The target is an archaeal VapC, a ribonuclease of the PIN-domain family, and the sequence used may cover only one domain of the protein. The site is a largely helical surface with adjoining loops, where exposed hydrophobic side chains lie among charged ones.

Target sequence: MIIIDTDILIEIFDKKSEKGAEALKRVLESGEDISITAINLHEILYGLQKYAKPVMEVLRLPVLSYTKRDASLSAKIELEAESRGLPIRRTDAMIASIAINNGASLYTLDIKHFKPLEALGLKLFP

The binder is a 123-residue nanobody, starting from this sequence: EVQLVESGGGVVQPGGSLRLSCAASGFLVSESYMYWYRQAAGIERELIASIFGEENINYVDSVKGRFTISRDNSENTMYLQMNSLRAEDTGLYYCTALVIENLPRIFRMGEYWGQGTLVTVSS

Folding the sequences together gives this model.
């Protein structure tokens, strides 16, 4: 299973860019099921609605919840990243915890911020 | 069922014009990533134009300024207006789509191809 991060969702659904088209082709070629997290849904809906853009395509996406188990792991990830001096947003730790707990790979353009989290159990979609 | 049907190919003299149509069914052209490819004899298929969303239109350099991609969402049809045609434009023209299907549990994607329409530019 691949979790699509918000920056790729923006390319696919907001910008409808060449990068978005390439991301769709790569996911299609992988043959894997896709999902997003509730955190990604929040972020993409906020961005689309702020500029009065349609949301129906995004509302149809399969969404993974942010559970108690995810919150427990997310807090550990955030603290460990801080102890290593890594620049991480709280939302990045939340997305990573959901991916890890679901055995999913994260597809993101933000390699710099997520790559260090591989040491903490995150899998990145190549 | 997803289907793409090209039409409008034919024989034209150099400098002439043709308009190709790609009629879509089973999905909305307004929600899809759509492309035109061409294939000359003995050559790999070449991407020539793309249309994504309302404003993201791209062309390869060899057709830029001569070809115009467009779509009519009410007819669910994509077009390729080809002007100032040259002998090297001869080939089989395909429309393609990356379709994002709306399923209750699973986000699905498919790549779909038409059968092609032949364009021959000869004097």
């Amino acid at each position: 299973m691949i979790i699509i991060d918000t920056d790729i969702l923006i390319e696919i659904f907001d910008k409808k860019s060449e990068k978005g088209a390439e991301a769709l082709k790569r996911v299609l070629e992988s043959g894997e099921d896709i999902s997003i997290t509730a955190i990604n849904l929040h972020e993409i809906l906020y961005g689309l609605q702020k500029y009065a853009k349609p949301v129906m395509e995004v509302l149809r996406l399969p969404v993974l919840s942010y559970t108690k188990r995810d919150a427990s792991l997310s807090a550990k990830i955030e603290l460990e990243a801080e102890s290593r001096g890594l620049p991480i947003r709280r939302t990045d730790a939340m997305i990573a915890s959901i991916a890890i707990n679901n055995g999913a790979s994260l597809y993101t353009l933000d390699i710099k911020h997520f790559k260090p989290l591989e040491a903490l159990g995150l899998k990145l979609f190549p | 069922e997803v289907q793409l049907v090209e039409s409008g190919g034919g024989v034209v003299q150099p400098g002439g014009s043709l308009r190709l149509s790609c009629a879509a069914s089973g999905f909305l052209v307004s929600e899809s990533y759509m492309y035109w490819y061409r294939q000359a004899a003995g050559i790999e298929r070449e991407l020539i134009a793309s249309i994504f969303g309302e404003e993201n239109i791209n062309y390869v350099d060899s057709v830029k300024g001569r070809f115009t991609i467009s779509r009519d969402n009410s007819e669910n049809t994509m077009y390729l207006q080809m002007n100032s045609l040259r002998a090297e434009d001869t080939g089989l023209y395909y429309c393609t789509a990356l379709v994002i299907e709306n399923l209750p549990r699973i986000f699905r994607m498919g790549e779909y191809w038409g059968q092609g329409t032949l364009v021959t530019v000869s004097s």

Numbering is sequential along each chain and follows no antibody scheme. All structures here are predicted, and each effect on binding is a computed judgment of the modelled interface, not a measurement.

In the starting model, Y33 of the binder's CDR1 lies against the target's I12, K16, G20, A21 and L24, while E31 pairs with target R60. CDR2 sets F52 and N56 beside the target loop at K16 and S17. From CDR3, L98, I100 and M109 cover the target's F13, L24, K25 and L28, and F107 reaches its I34, L61 and P62. Each step makes one mutation in the reference, the best design so far, which at first is this starting sequence.

The first step is L98T, and the binder is predicted to underperform the reference by a wide margin. L98, in CDR3, rests against target K25, and with threonine the nanobody can no longer be placed reliably. Leucine probably covers the aliphatic stem of that lysine in a way that a shorter, more polar side chain cannot.

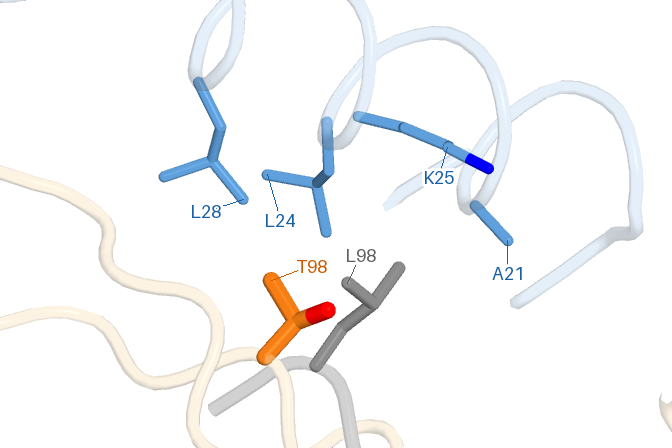
L98T with target A21, L24, K25 and L28, showing the old side chain in gray, the new one in orange and the target's residues in blue. Here and below, any dashes link polar atoms that lie close in one sampled model; the text follows the consensus of the predictions, so the two can differ.

For the binder carrying N58T, the predicted association is disfavored relative to the reference. N58, in CDR2, only grazes target E18, yet the threonine variant has no dependable pose. So faint a contact does not explain the loss.

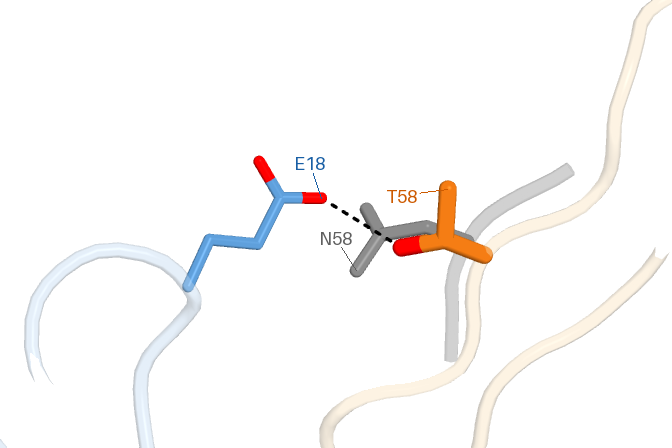
N58T beside target E18.

The Y33N variant shows far poorer computed binding. The tyrosine hydrogen-bonds to the backbone of target I12 and lies across I12, K16, G20, A21 and L24, whereas asparagine leaves the docking uncertain. Asparagine can form hydrogen bonds too, but it presumably lacks both the reach and the broad ring needed to fill this space.

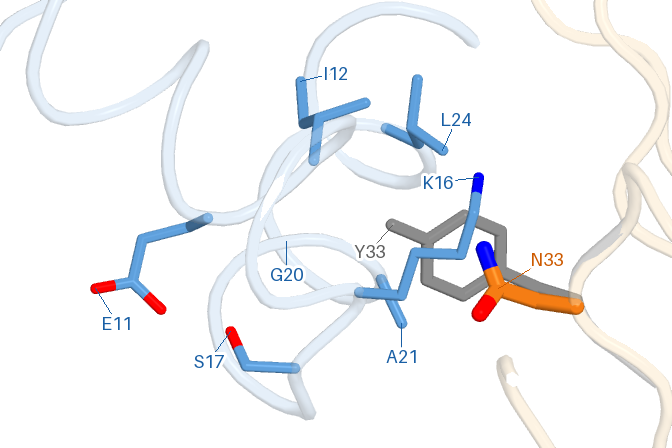
Y33N, laid onto the earlier design's pose, among target I12, K16, G20, A21 and L24.

Predicted binding under N56R is severely impaired. N56, in CDR2, hydrogen-bonds to the backbone of target K16, and the arginine variant yields no trustworthy arrangement. Losing that bond while bringing a long cation toward target K15 and K16 is a plausible cause.

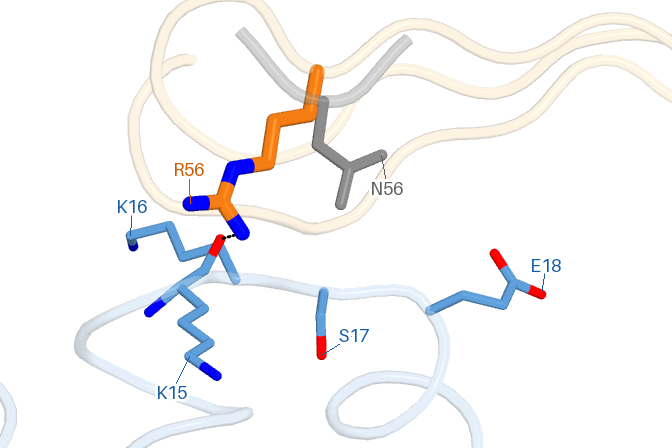
N56R near target K15, K16, S17 and E18.

With M109V, the binder is predicted to outperform the reference by a wide margin. The CDR3 methionine contacts target L24 and L28; valine keeps both and adds V27. A compact, branched side chain seems to fit this hydrophobic helix face better, and it has less flexibility to lose on binding. M109V becomes the reference.

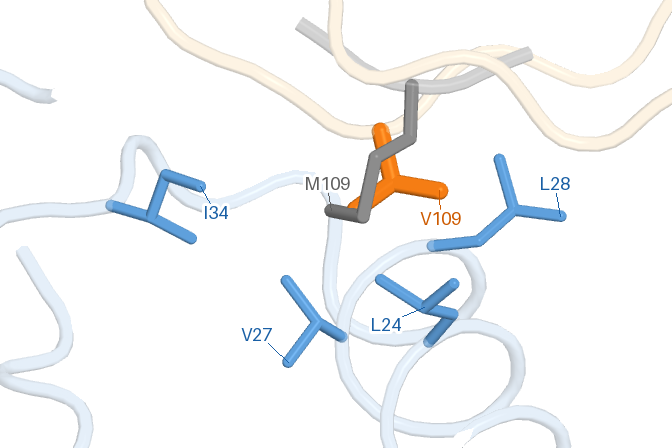
M109V with target L24, V27, L28 and I34.

For the binder carrying N56G, the modelled association is less favorable than the reference's. Glycine gives up the bond to the target's K16 backbone and makes no lasting contact of its own. Elsewhere, binder I106 settles against target D33, apparently too little to make up for an empty position 56.

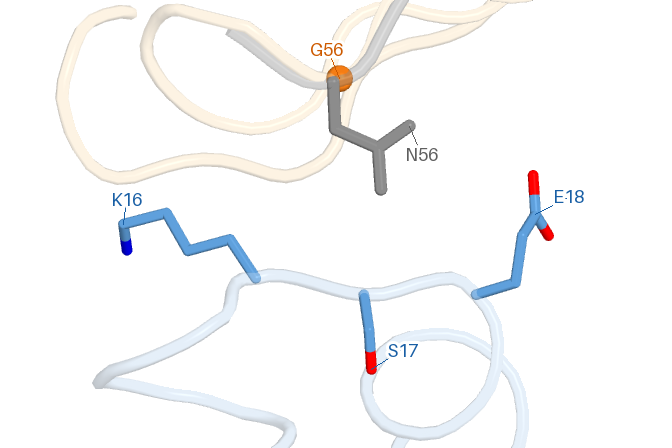
N56G beside target K16, S17 and E18.

The I106T variant shows better predicted binding. In CDR3, isoleucine only brushes target D33, while threonine sits against it and forms a hydrogen bond. The surrounding loop adjusts as well: binder N102 bonds to the backbone of target R60 and F107 gains packing on target I34 and S35, although I100 leaves target L24. A hydroxyl is a natural partner for a carboxylate, but those other changes may share in the gain. The reference is now M109V/I106T.

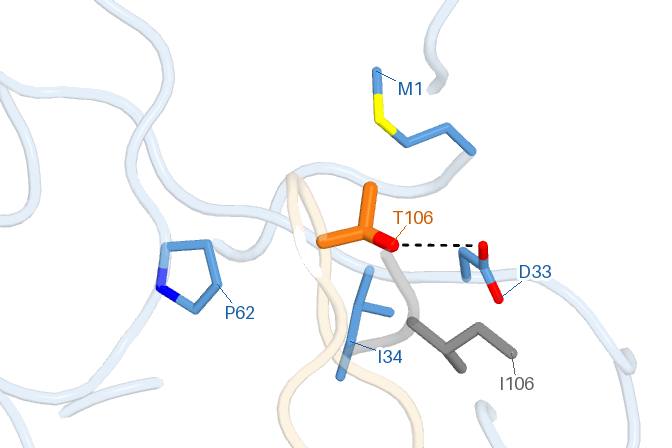
I106T, with the old binder laid onto the new pose, near target M1, D33, I34 and P62.

Computed binding under N58D is preserved. In the current reference, binder N58 hydrogen-bonds to target E18, and aspartate loses steady contact, as one might expect of two carboxylates. That bond therefore looks dispensable here, which leaves the earlier cost of threonine unexplained. N58 stays.

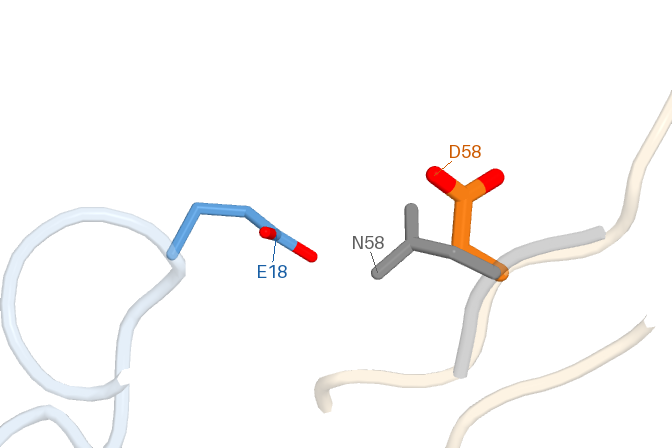
N58D beside target E18.

With E31G, the binder is predicted to perform like the reference. The CDR1 glutamate forms a salt bridge with target R60 but also presses against the like-charged E57. Glycine drops both interactions and hydrogen-bonds through its backbone to target K16; meanwhile binder I100 regains target L24, and F52 loses target S17. The attraction and repulsion removed may roughly cancel, and the mutation is not carried forward.

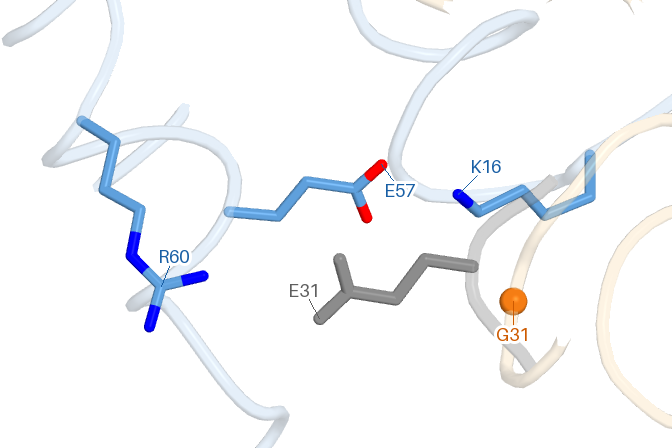
E31G with target K16, E57 and R60.

For the binder carrying E111K, the predicted association is on par with the reference. Glutamate and lysine at this CDR3 position both lean on target L28. The contact probably uses the methylene groups they share, leaving the terminal charge with little influence. E111 is retained.

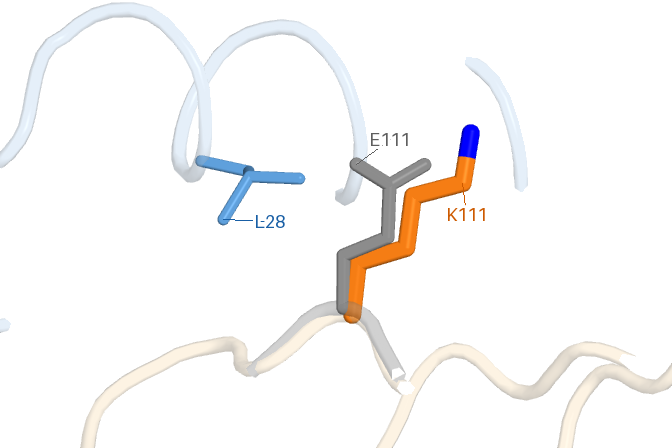
E111K beside target L28.

The T106S variant shows essentially unchanged binding in the prediction. Serine keeps the hydrogen bond to target D33 but loses threonine's packing against it. This suggests that the hydroxyl is the useful feature at position 106 and that the methyl group adds little. The reference keeps threonine.

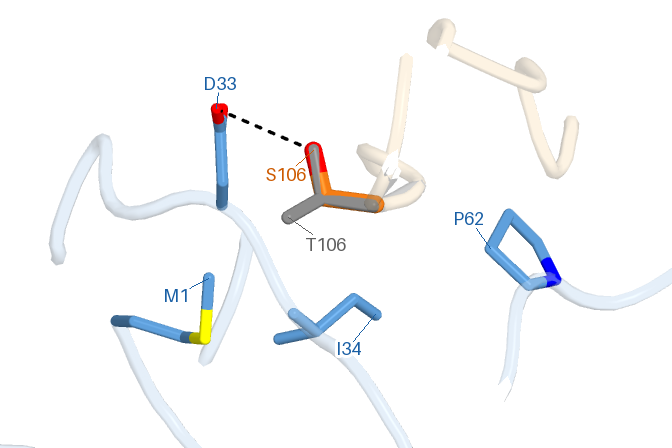
T106S with target M1, D33, I34 and P62.

Modelled binding under N56F is maintained. Phenylalanine trades the bond to the target's K16 backbone for packing on E18, and binder N58 loses its own bond to E18. Taken with glycine and arginine, which were tried in earlier backgrounds, this suggests that a neutral side chain serves here if it makes a contact, whether polar or nonpolar. N56 remains.

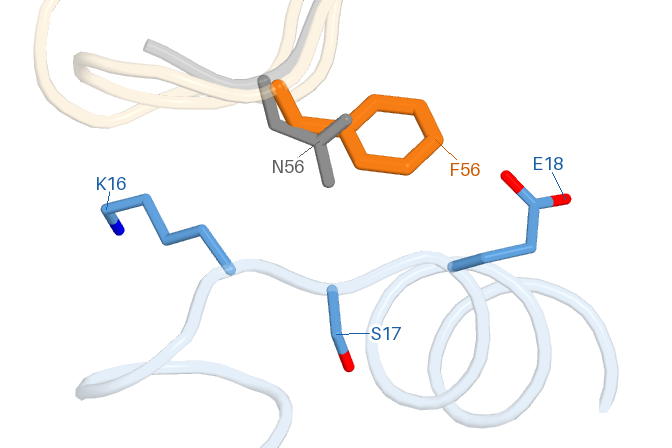
N56F near target K16, S17 and E18.

The next step, N102I, gives a binder predicted to outperform the reference. The CDR3 asparagine hydrogen-bonds to the backbone of target R60, while isoleucine lies against L61 and P62, a patch that binder F107 also touches. Covering more of this nonpolar surface is likely worth more than a hydrogen bond for which water competes. The reference becomes M109V/I106T/N102I.

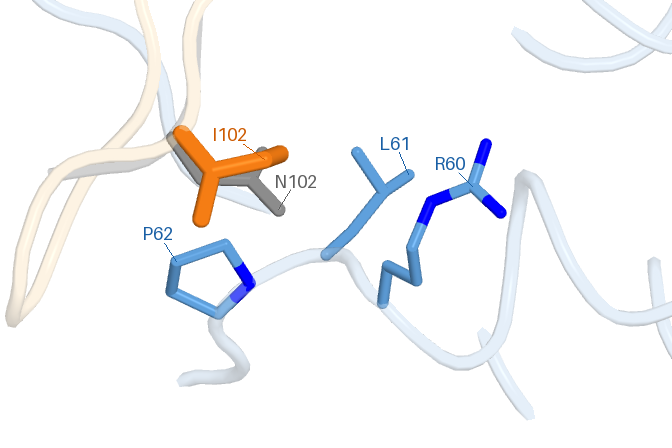
N102I with target R60, L61 and P62.

For the binder carrying R105L, the computed association matches that of the reference. Both side chains merely skim target S35 and P62, so this CDR3 position seems too peripheral for the added hydrophobicity to pay. R105 is kept.

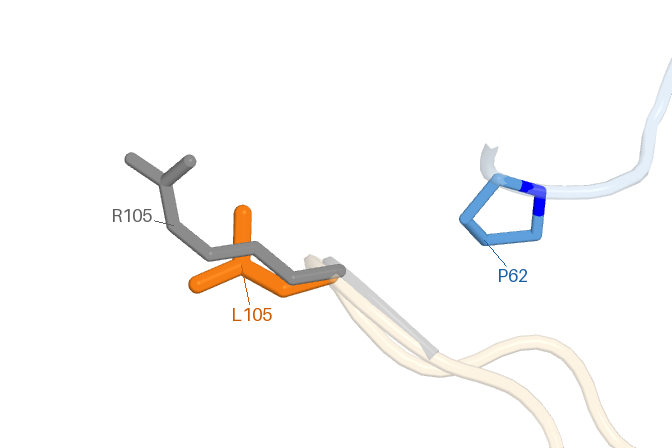
R105L near target P62.

The V109K variant shows much poorer predicted binding. Valine sits on target L24, V27 and L28, and with lysine no well-defined complex emerges. The likely reason is the cost of placing a charge against aliphatic side chains that accommodate both methionine and valine. The reference is unchanged.

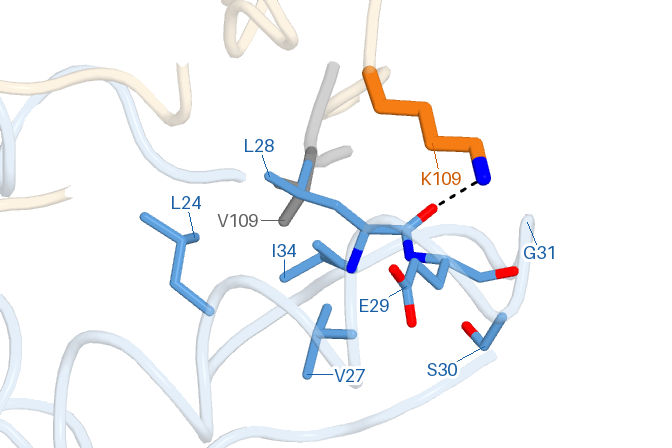
V109K among target L24, V27, L28, E29 and I34.

Binding under P104A is predicted to be preserved. The proline has only a glancing contact with target P62, and alanine has none that persists. CDR3 does not appear to depend on the rigidity of this ring, though with no gain from the change, P104 stays.

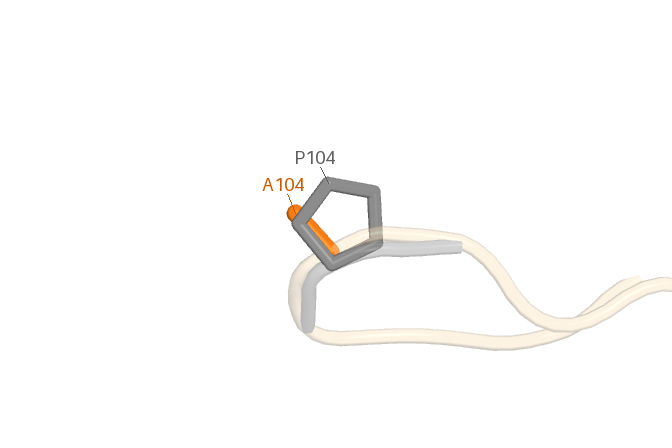
P104A, with no target residue close enough to be drawn.

With E31D, the binder is expected to perform about as well as the reference. The shorter aspartate stays against target E57, with the same pairing of like charges, but loses the salt bridge to R60 and the backbone hydrogen bond that E31 makes to target K16 in this reference. Since those losses carry no evident cost, cancellation alone is an unlikely account of the glycine result. More probably, position 31 contributes little either way, and E31 is left in place.

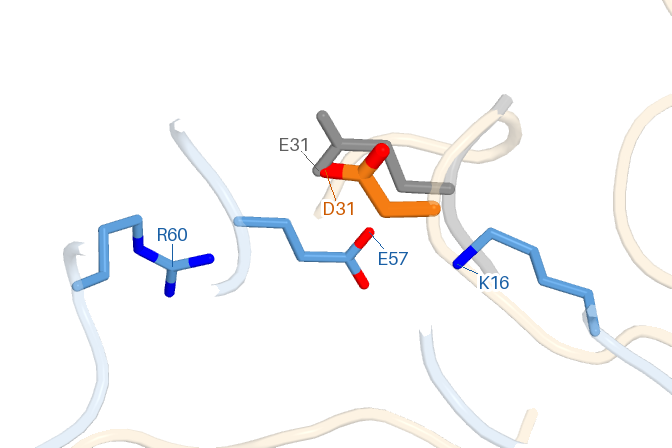
E31D with target K16, E57 and R60.

The best design overall is M109V/I106T/N102I. Its three mutations all lie in CDR3, its interface is modelled with confidence, and it is predicted to bind far better than the start.

Final sequence: EVQLVESGGGVVQPGGSLRLSCAASGFLVSESYMYWYRQAAGIERELIASIFGEENINYVDSVKGRFTISRDNSENTMYLQMNSLRAEDTGLYYCTALVIEILPRTFRVGEYWGQGTLVTVSS

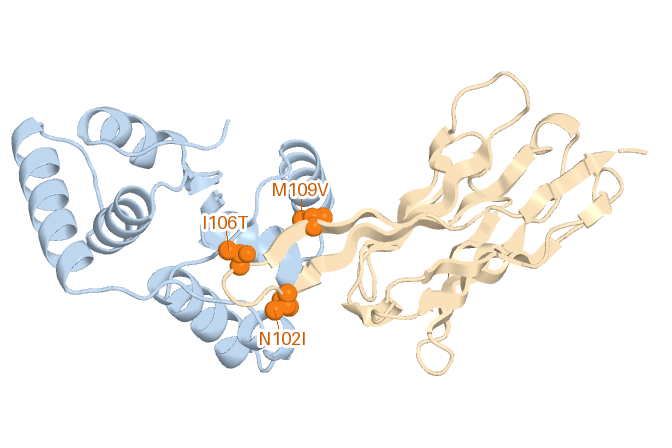
The whole final complex, with the target in pale blue, the binder in pale orange and the side chains that differ from the start as orange spheres.

Against this target, the predictions favor a binder that covers the nonpolar parts of the helices with well-fitted side chains. That means a large aromatic, tyrosine, at binder position 33 for the surface between target I12 and L24, leucine at 98 against L24 and K25, and a compact valine at 109 against L24, V27 and L28. On the neighboring target loops, they favor a hydrophobic residue at 102 over L61 and P62, and a small hydroxyl-bearing one, threonine or serine, at 106 facing D33. Position 56 does best with a neutral side chain that reaches the target, such as asparagine or phenylalanine. Binder F52 and F107 also make broad modelled contacts, although neither is varied here.

Binder positions 31, 104, 105 and 111 tolerate the substitutions tried, and 58 accepts aspartate. The changes to avoid, by these predictions, are a small polar residue at 33 or 98, lysine at 109, arginine or glycine at 56 and, for reasons the contacts do not reveal, threonine at 58.